# A helical minibinder against Lightbulbvirus chaperonin DnaJ

## The starting interface

The starting design is a 92-residue minibinder that lies across a helical patch and a neighbouring set of strands on chaperonin DnaJ from Lightbulbvirus. All structures and binding outcomes here are predictions, with no experiment behind them.

Target sequence: MTEYEILGIRKWATVEEAKVAYKKLAKKYHPDKTGGDETATKRFLAIKKAYEKLSSEKNTLRSGEITSVNENADGSIEFQVRFTKGVSSVHIGDLVFTPRFDNLFGRITLEKTYLEKREYLLIIRFVDILGNVVSSYTYNDNSKNSWWVKLKNFFR

Starting design: PLERFLRNEKDPPVRDFVRFLAENNPAIREDLEMLDLEGLRRFARDIRGDVYEIARAVRGASEEESDRLLLDFMARVIDALDKEVGRAMAAQ

A model of the two together, with the target as the first chain:
């Protein structure tokens, strides 16, 4: 059984969905609730191990992630993207990128003019075929945007 | 819905901060405009405590401490916004 199956969640569930499922199942099978029943204890340990494996940052259980960010000489930025087959699209604001045929790696290049338009704050969202955001990455370069100074002044 | 939310929101610190975000950050404005009124209300509710806390915390802080506090605060704001945008995208 996969970790997703052990937690009773869909294969591309978000980290938050996995946490909710873990908490619910851990409560149900906790030795304090089951009186230490051997079968229930084995299930409790399996649930805990499954969640620990899913929650690892080095685990590829995340449906999509940015593995590197590189600025080119012309001011464009290249994002190296890793994702699993469950990801149907990658969204950056109004831009939508569809993974090419069975490709688990990709590259997204954003031009300087687009970055400036977004004030160097981008939320990159990995989306499954049902439209769920299964993971996200935030790019934020406060050294290049003007809103950070305004934020500090707003709270002064 | 964003304009209606801002017109009707009765909590000035939260209303003023959401307005500030929409006026000063195009990426955040686009995300806010994806939300319906209920999504905006949930977002506002989720960040309300953090808005009050940060306003208080930075008053007594050094410049370096204020920067750290604001970075942590904005990370939480973006996370709350991302949660609501995810809901809006799933409802399409």

Binder helices 2, 4 and 5 gather around the target helix that carries W147, W148, L151, F154 and F155. Binder helix 3 and the later turns of helix 5 cover the target strands around L121, I123 and R125. Each mutant is built on the working design, meaning the best so far, and compared with it. Substitutions are always in the binder and carry forward only where stated.

## Contacts with the target helix and strands

The first mutant combines F20M and M89A. In binder helix 2, F20 rests against target K150, L151 and F154, while M89 in helix 5 meets target H91 and V133. Predicted target engagement is reduced relative to the working design. No reliable pose emerges. Losing the aromatic ring or shortening the methionine could each cost packing, but their effects cannot be separated.

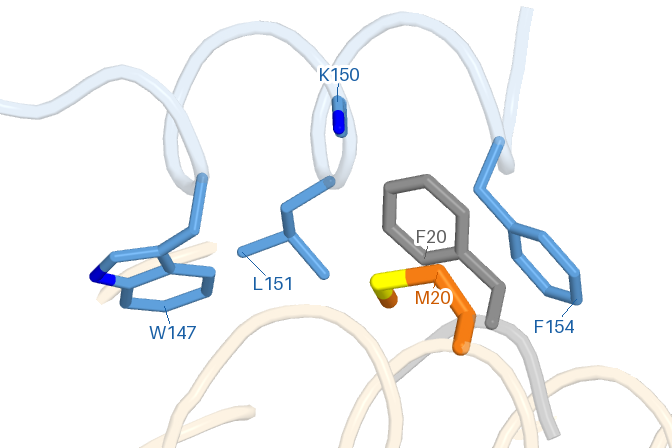
F20M near target W147, K150, L151 and F154, with the old side chain in gray, the new one in orange and target residues in blue. Throughout, dashed lines are the polar contacts of just the one model drawn; the discussion ignores those that don't recur across predictions.

Consider A27K, which replaces a helix 3 alanine lying against target L121. It tends to worsen predicted binding. The lysine cannot be placed with confidence, though a positive charge may be unwelcome so close to target R118.

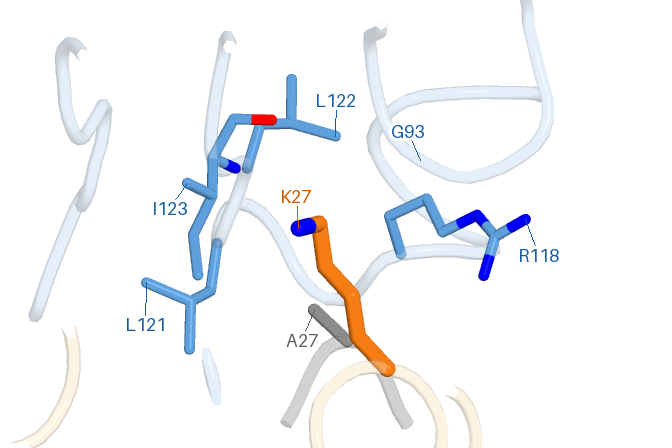
A27K beside target G93, R118, L121, L122 and I123.

E63F and F73V both alter helix 5, where E63 forms a salt bridge with target K152 and F73 contacts target F155. Their predicted effect on binding, judged against the working design, is a large reduction. The resulting pose is uncertain. Phenylalanine cannot keep the charge pair and valine has less reach than the ring it replaces, so either may contribute.

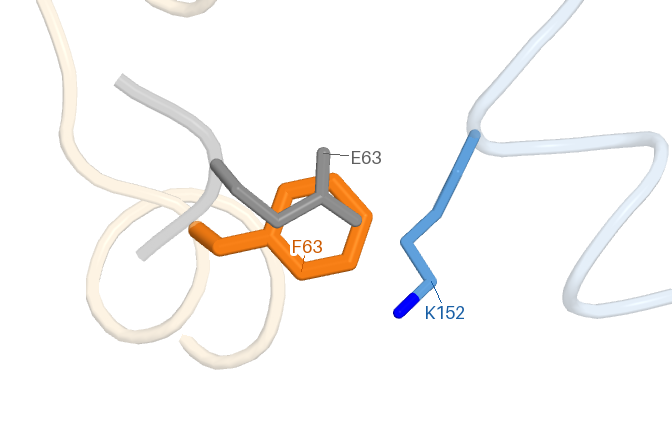
E63F beside target K152.

F20Y adds a hydroxyl to the binder ring that lies on target K150, L151 and F154. For this mutant, predicted affinity stays about level. Tyrosine keeps those contacts and hydrogen bonds to the backbone of target W147 and L151, while binder N24 loses its hydrogen bond to target K150. The ring seems to preserve the packing, and the polar gains and losses may cancel.

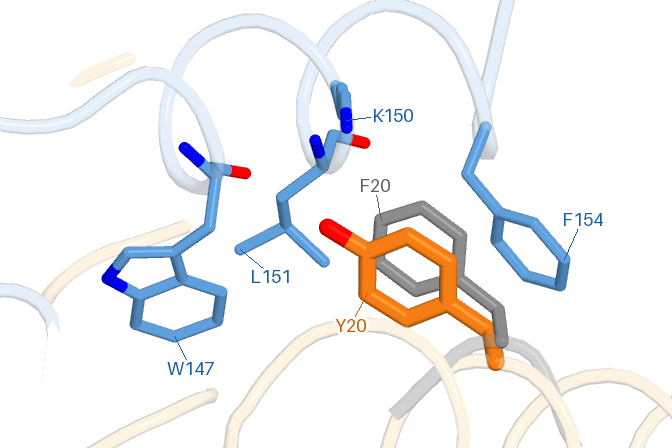
F20Y among target W147, K150, L151 and F154.

The next mutant pairs N25D with M74L. Binder loop residue N25 only grazes target L121 and W147, whereas M74 in helix 5 sits against target W147 and L151. Modelled engagement is greatly reduced, and there is no dependable pose to inspect. A charge beside hydrophobic residues could be costly, as could a branched leucine in a space suited to flexible methionine.

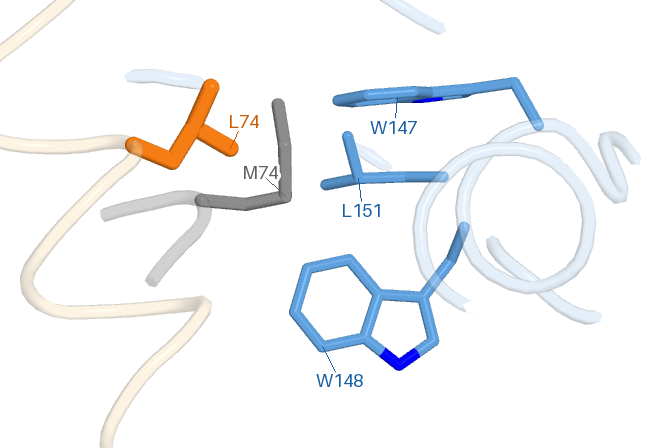
M74L beside target W147, W148 and L151.

Consider D67Y, at the helix 5 aspartate that pairs with target K152. It is expected to weaken binding. The tyrosine's contacts are uncertain, but removing a negative partner for the lysine is a plausible cause.

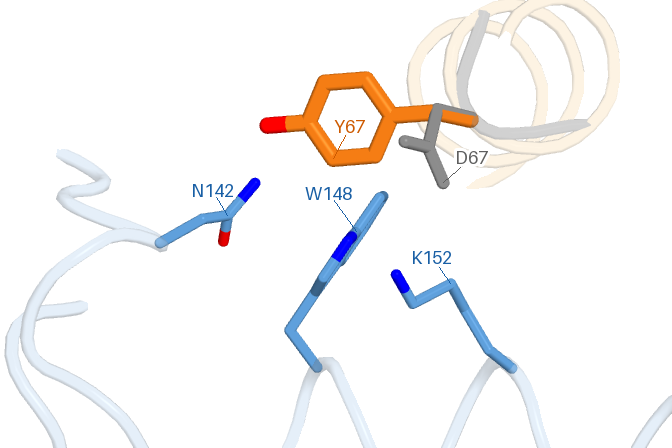
D67Y, laid onto the earlier design's pose, near target N142, W148 and K152.

D31W replaces the helix 3 aspartate that forms a salt bridge with target R125. Its computed effect on binding is a reduction. The tryptophan lies against target I123, as does binder D82, but binder P26, E30 and L70 lose contact with target E119, G93 and L151, respectively. The added bulk apparently fails to repay the lost charge pair and disturbed packing.

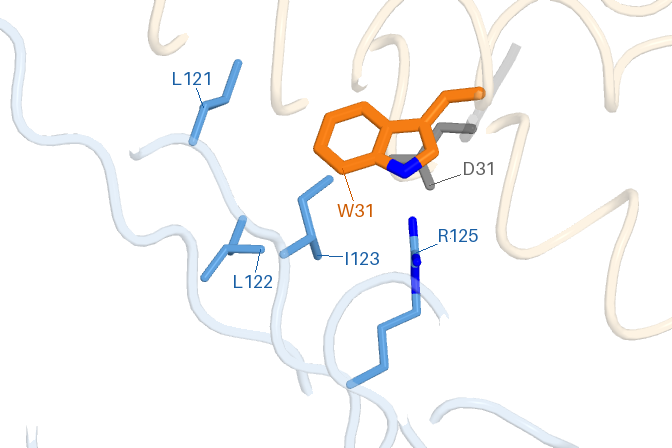
D31W beside target L121, L122, I123 and R125.

## The interface rim and nearby surface

E84Q removes a charge from a helix 5 position that has no persistent contact with the target. For this mutant, predicted affinity rises, and E84Q joins the working design. The glutamine makes no lasting contact either, so direct interactions do not explain the gain.

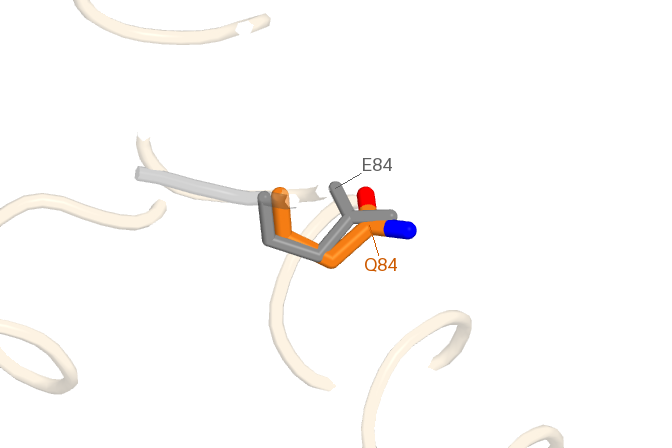
E84Q, with no target residue close enough to be drawn.

N24V and L71W come together. N24 in helix 2 hydrogen bonds to target K150, and L71 in helix 5 touches target W148. Predicted engagement is reduced relative to the working design. Valine contacts target W147 and K150, tryptophan reaches target R10 as well as W148, and binder N25 settles against target L121. The extra packing may not offset the lost hydrogen bond, although the bulky tryptophan could also be responsible.

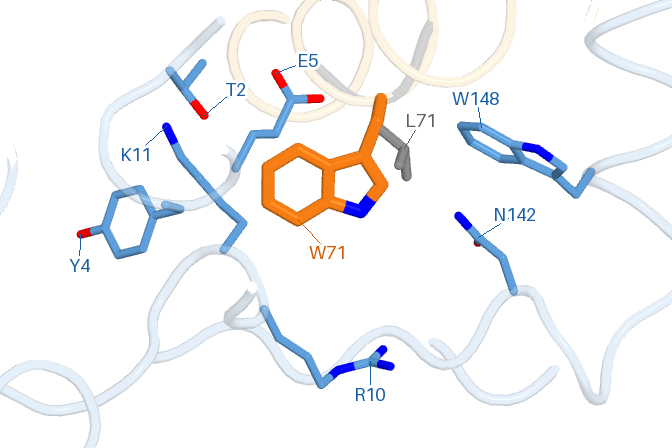
L71W near target R10, N142 and W148, with the old binder laid onto the new pose.

Consider N24E with A55S, which changes the same partner of target K150 along with a helix 4 alanine resting on target F155. The pair is predicted to worsen binding greatly. Glutamate lies along target K150 and forms a salt bridge with it, while serine scarcely reaches target F155. Either the new charge or a polar group beside the aromatic ring could be at fault.

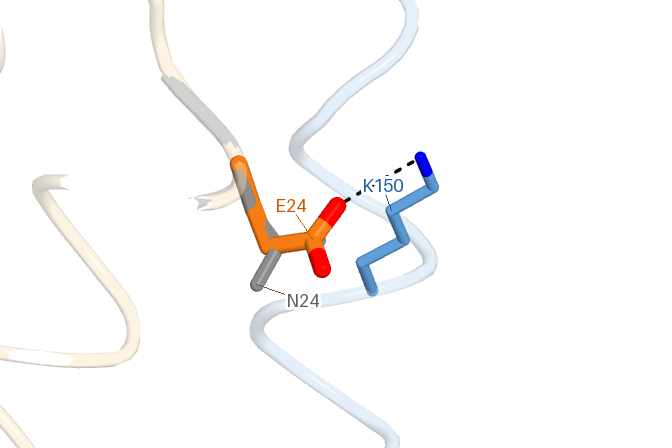
N24E in the double mutant beside target K150, with the old binder laid onto the new pose.

N24E alone again replaces the asparagine that hydrogen bonds to target K150. Its predicted effect on binding is a large reduction, so A55S is not needed for a loss of that size. The salt bridge forms again, and binder E30 loses contact with target G93. These contacts explain the drop poorly. Taken with the valine mutant, the result suggests that the site prefers a short, neutral, polar side chain.

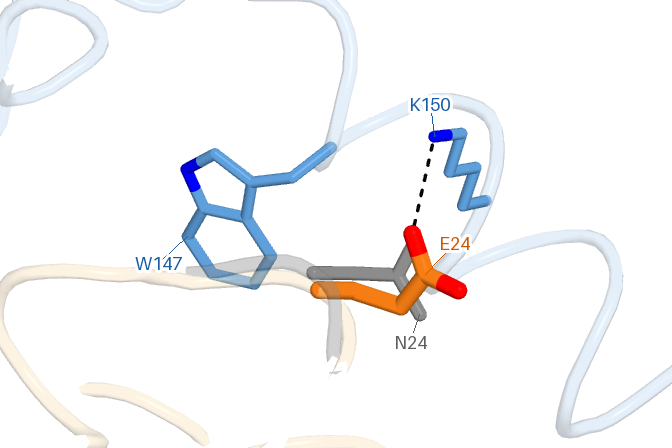
N24E beside target W147 and K150.

P26N replaces a proline at the start of helix 3 that contacts target E119. For this mutant, computed affinity falls. Asparagine only brushes target K117 and E119. Binder F20 gains contact with target W147, while binder E30 loses its contacts with target G93 and D94. Proline restricts the backbone, and that rigidity may help position helix 3.

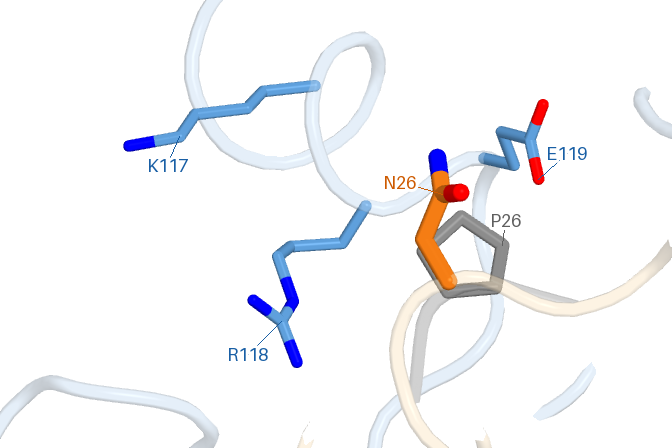
P26N near target K117, R118 and E119.

S66R puts a long, positive side chain at a helix 5 position with no regular target contact. Predicted engagement is comparable to that of the working design. Arginine finds no stable partner either, which probably explains why the change matters little.

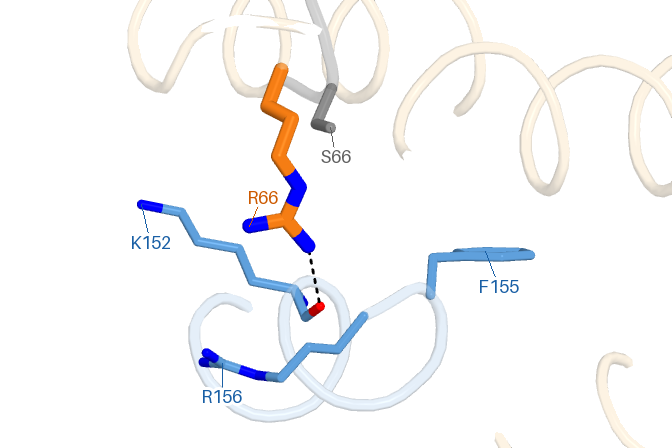
S66R near target K152, F155 and R156.

## The binding faces of helices 3 and 5

Consider D82Q with A90R, both in helix 5. D82 forms a salt bridge with target R125 and a hydrogen bond with target S136, while A90 skims target G131 and N132. Together they are expected to weaken binding greatly.

The binder shifts, leaving its Q82 against target R118 and its R90 without a consistent partner. New contacts include a hydrogen bond from binder D72 to target T138, but binder N25, P26 and I28 come away from target W147, E119 and L121. The aspartate may help fix the binder's position on the strands, though this pair does not isolate its role.

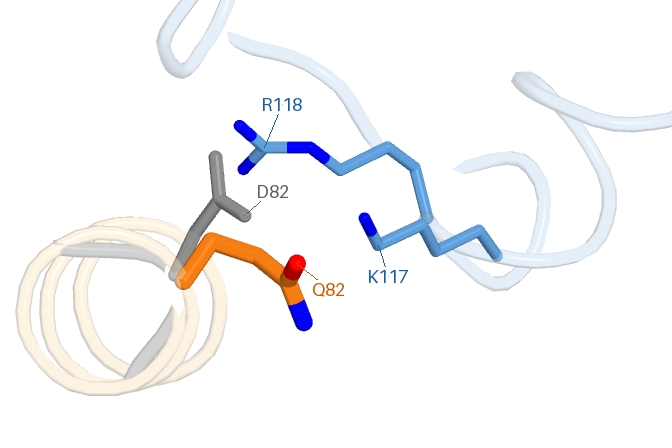
D82Q near target K117 and R118, with the old binder laid onto the new pose.

I28V trims one carbon from a helix 3 side chain that rests on target L121. Its modelled effect on binding, judged against the working design, is roughly neutral. Valine retains only a faint contact with that leucine, suggesting that close packing here contributes little.

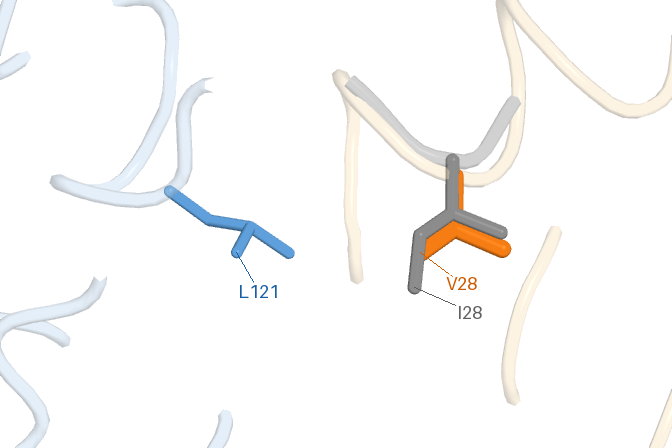
I28V beside target L121.

D67E lengthens the helix 5 acid that forms a salt bridge with target K152. For this mutant, predicted affinity rises, and D67E is carried forward alongside E84Q. Glutamate keeps the salt bridge while also lying against target W148 and hydrogen bonding to it. Binder M74 gains contact with the same tryptophan. The extra methylene probably lets one carboxylate serve both target residues, whereas the tyrosine tried earlier gives up the charge.

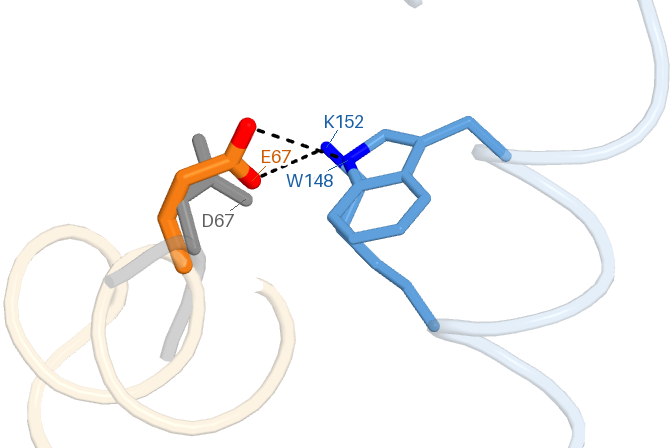
D67E beside target W148 and K152.

A27Q and G86R enlarge two small residues facing the strands. A27 in helix 3 contacts target L121, and G86 in helix 5 lightly touches target V133. Predicted engagement is improved, and both substitutions enter the working design.

Glutamine extends along target L121, L122 and I123 and hydrogen bonds to the I123 backbone. Arginine lies across target V133 and S135 and hydrogen bonds to target S136. Elsewhere, binder N25 trades target W147 for L121, and binder E30 and M89 lose contact with target G93 and H91, respectively. Both new side chains combine packing with a polar contact, so either could account for the gain. Glutamine's fit also suggests that the earlier lysine at position 27 suffers more from its charge than its length.

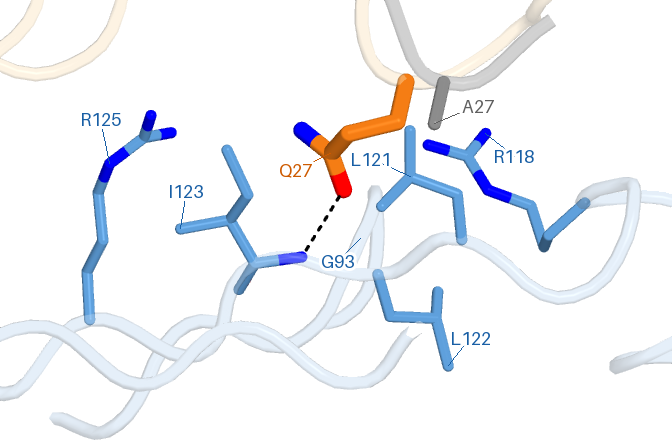
A27Q among target G93, R118, L121, L122, I123 and R125.

## The whole complex

The best design overall carries A27Q, D67E, E84Q and G86R. Its predicted binding is far better than that of the starting design, and its interface is modelled with confidence.

Final design: PLERFLRNEKDPPVRDFVRFLAENNPQIREDLEMLDLEGLRRFARDIRGDVYEIARAVRGASEEESERLLLDFMARVIDALDKQVRRAMAAQ

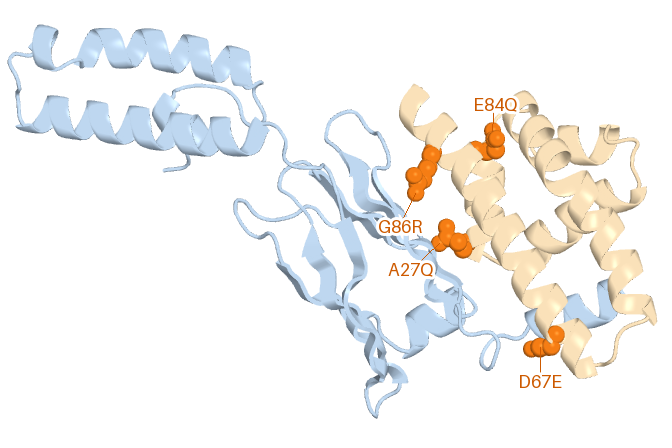
The final complex, with the target in pale blue, the binder in pale orange and the side chains that differ from the start as orange spheres.

## What the target surface favors

On the target helix, the predictions favor a hydrophobic cradle. Binder F17, F20, I54, A55, V58, L70, L71, F73 and M74 cover target W147, W148, L151, F154 and F155. Position 20 accepts either phenylalanine or tyrosine. Mutants containing F20M, L71W, F73V or M74L all lower predicted binding, although each also carries another substitution. At the edge of this patch, the preferred residues are glutamate at binder position 67, reaching target W148 and K152, and asparagine at 24, hydrogen bonding to target K150.

On the strands, the predictions favor acids at binder positions 31 and 82 to pair with target R125, and proline at 26. They also favor glutamine at 27 together with arginine at 86, long side chains that both cover the surface and form hydrogen bonds. Glutamine is preferred to glutamate at binder position 84 for reasons the contacts leave open, while I28V and S66R make little difference.

The predictions argue against exchanging salt-bridging acids for aromatics, placing lysine at binder position 27, or placing glutamate at 24, where even a new salt bridge accompanies much weaker modelled binding.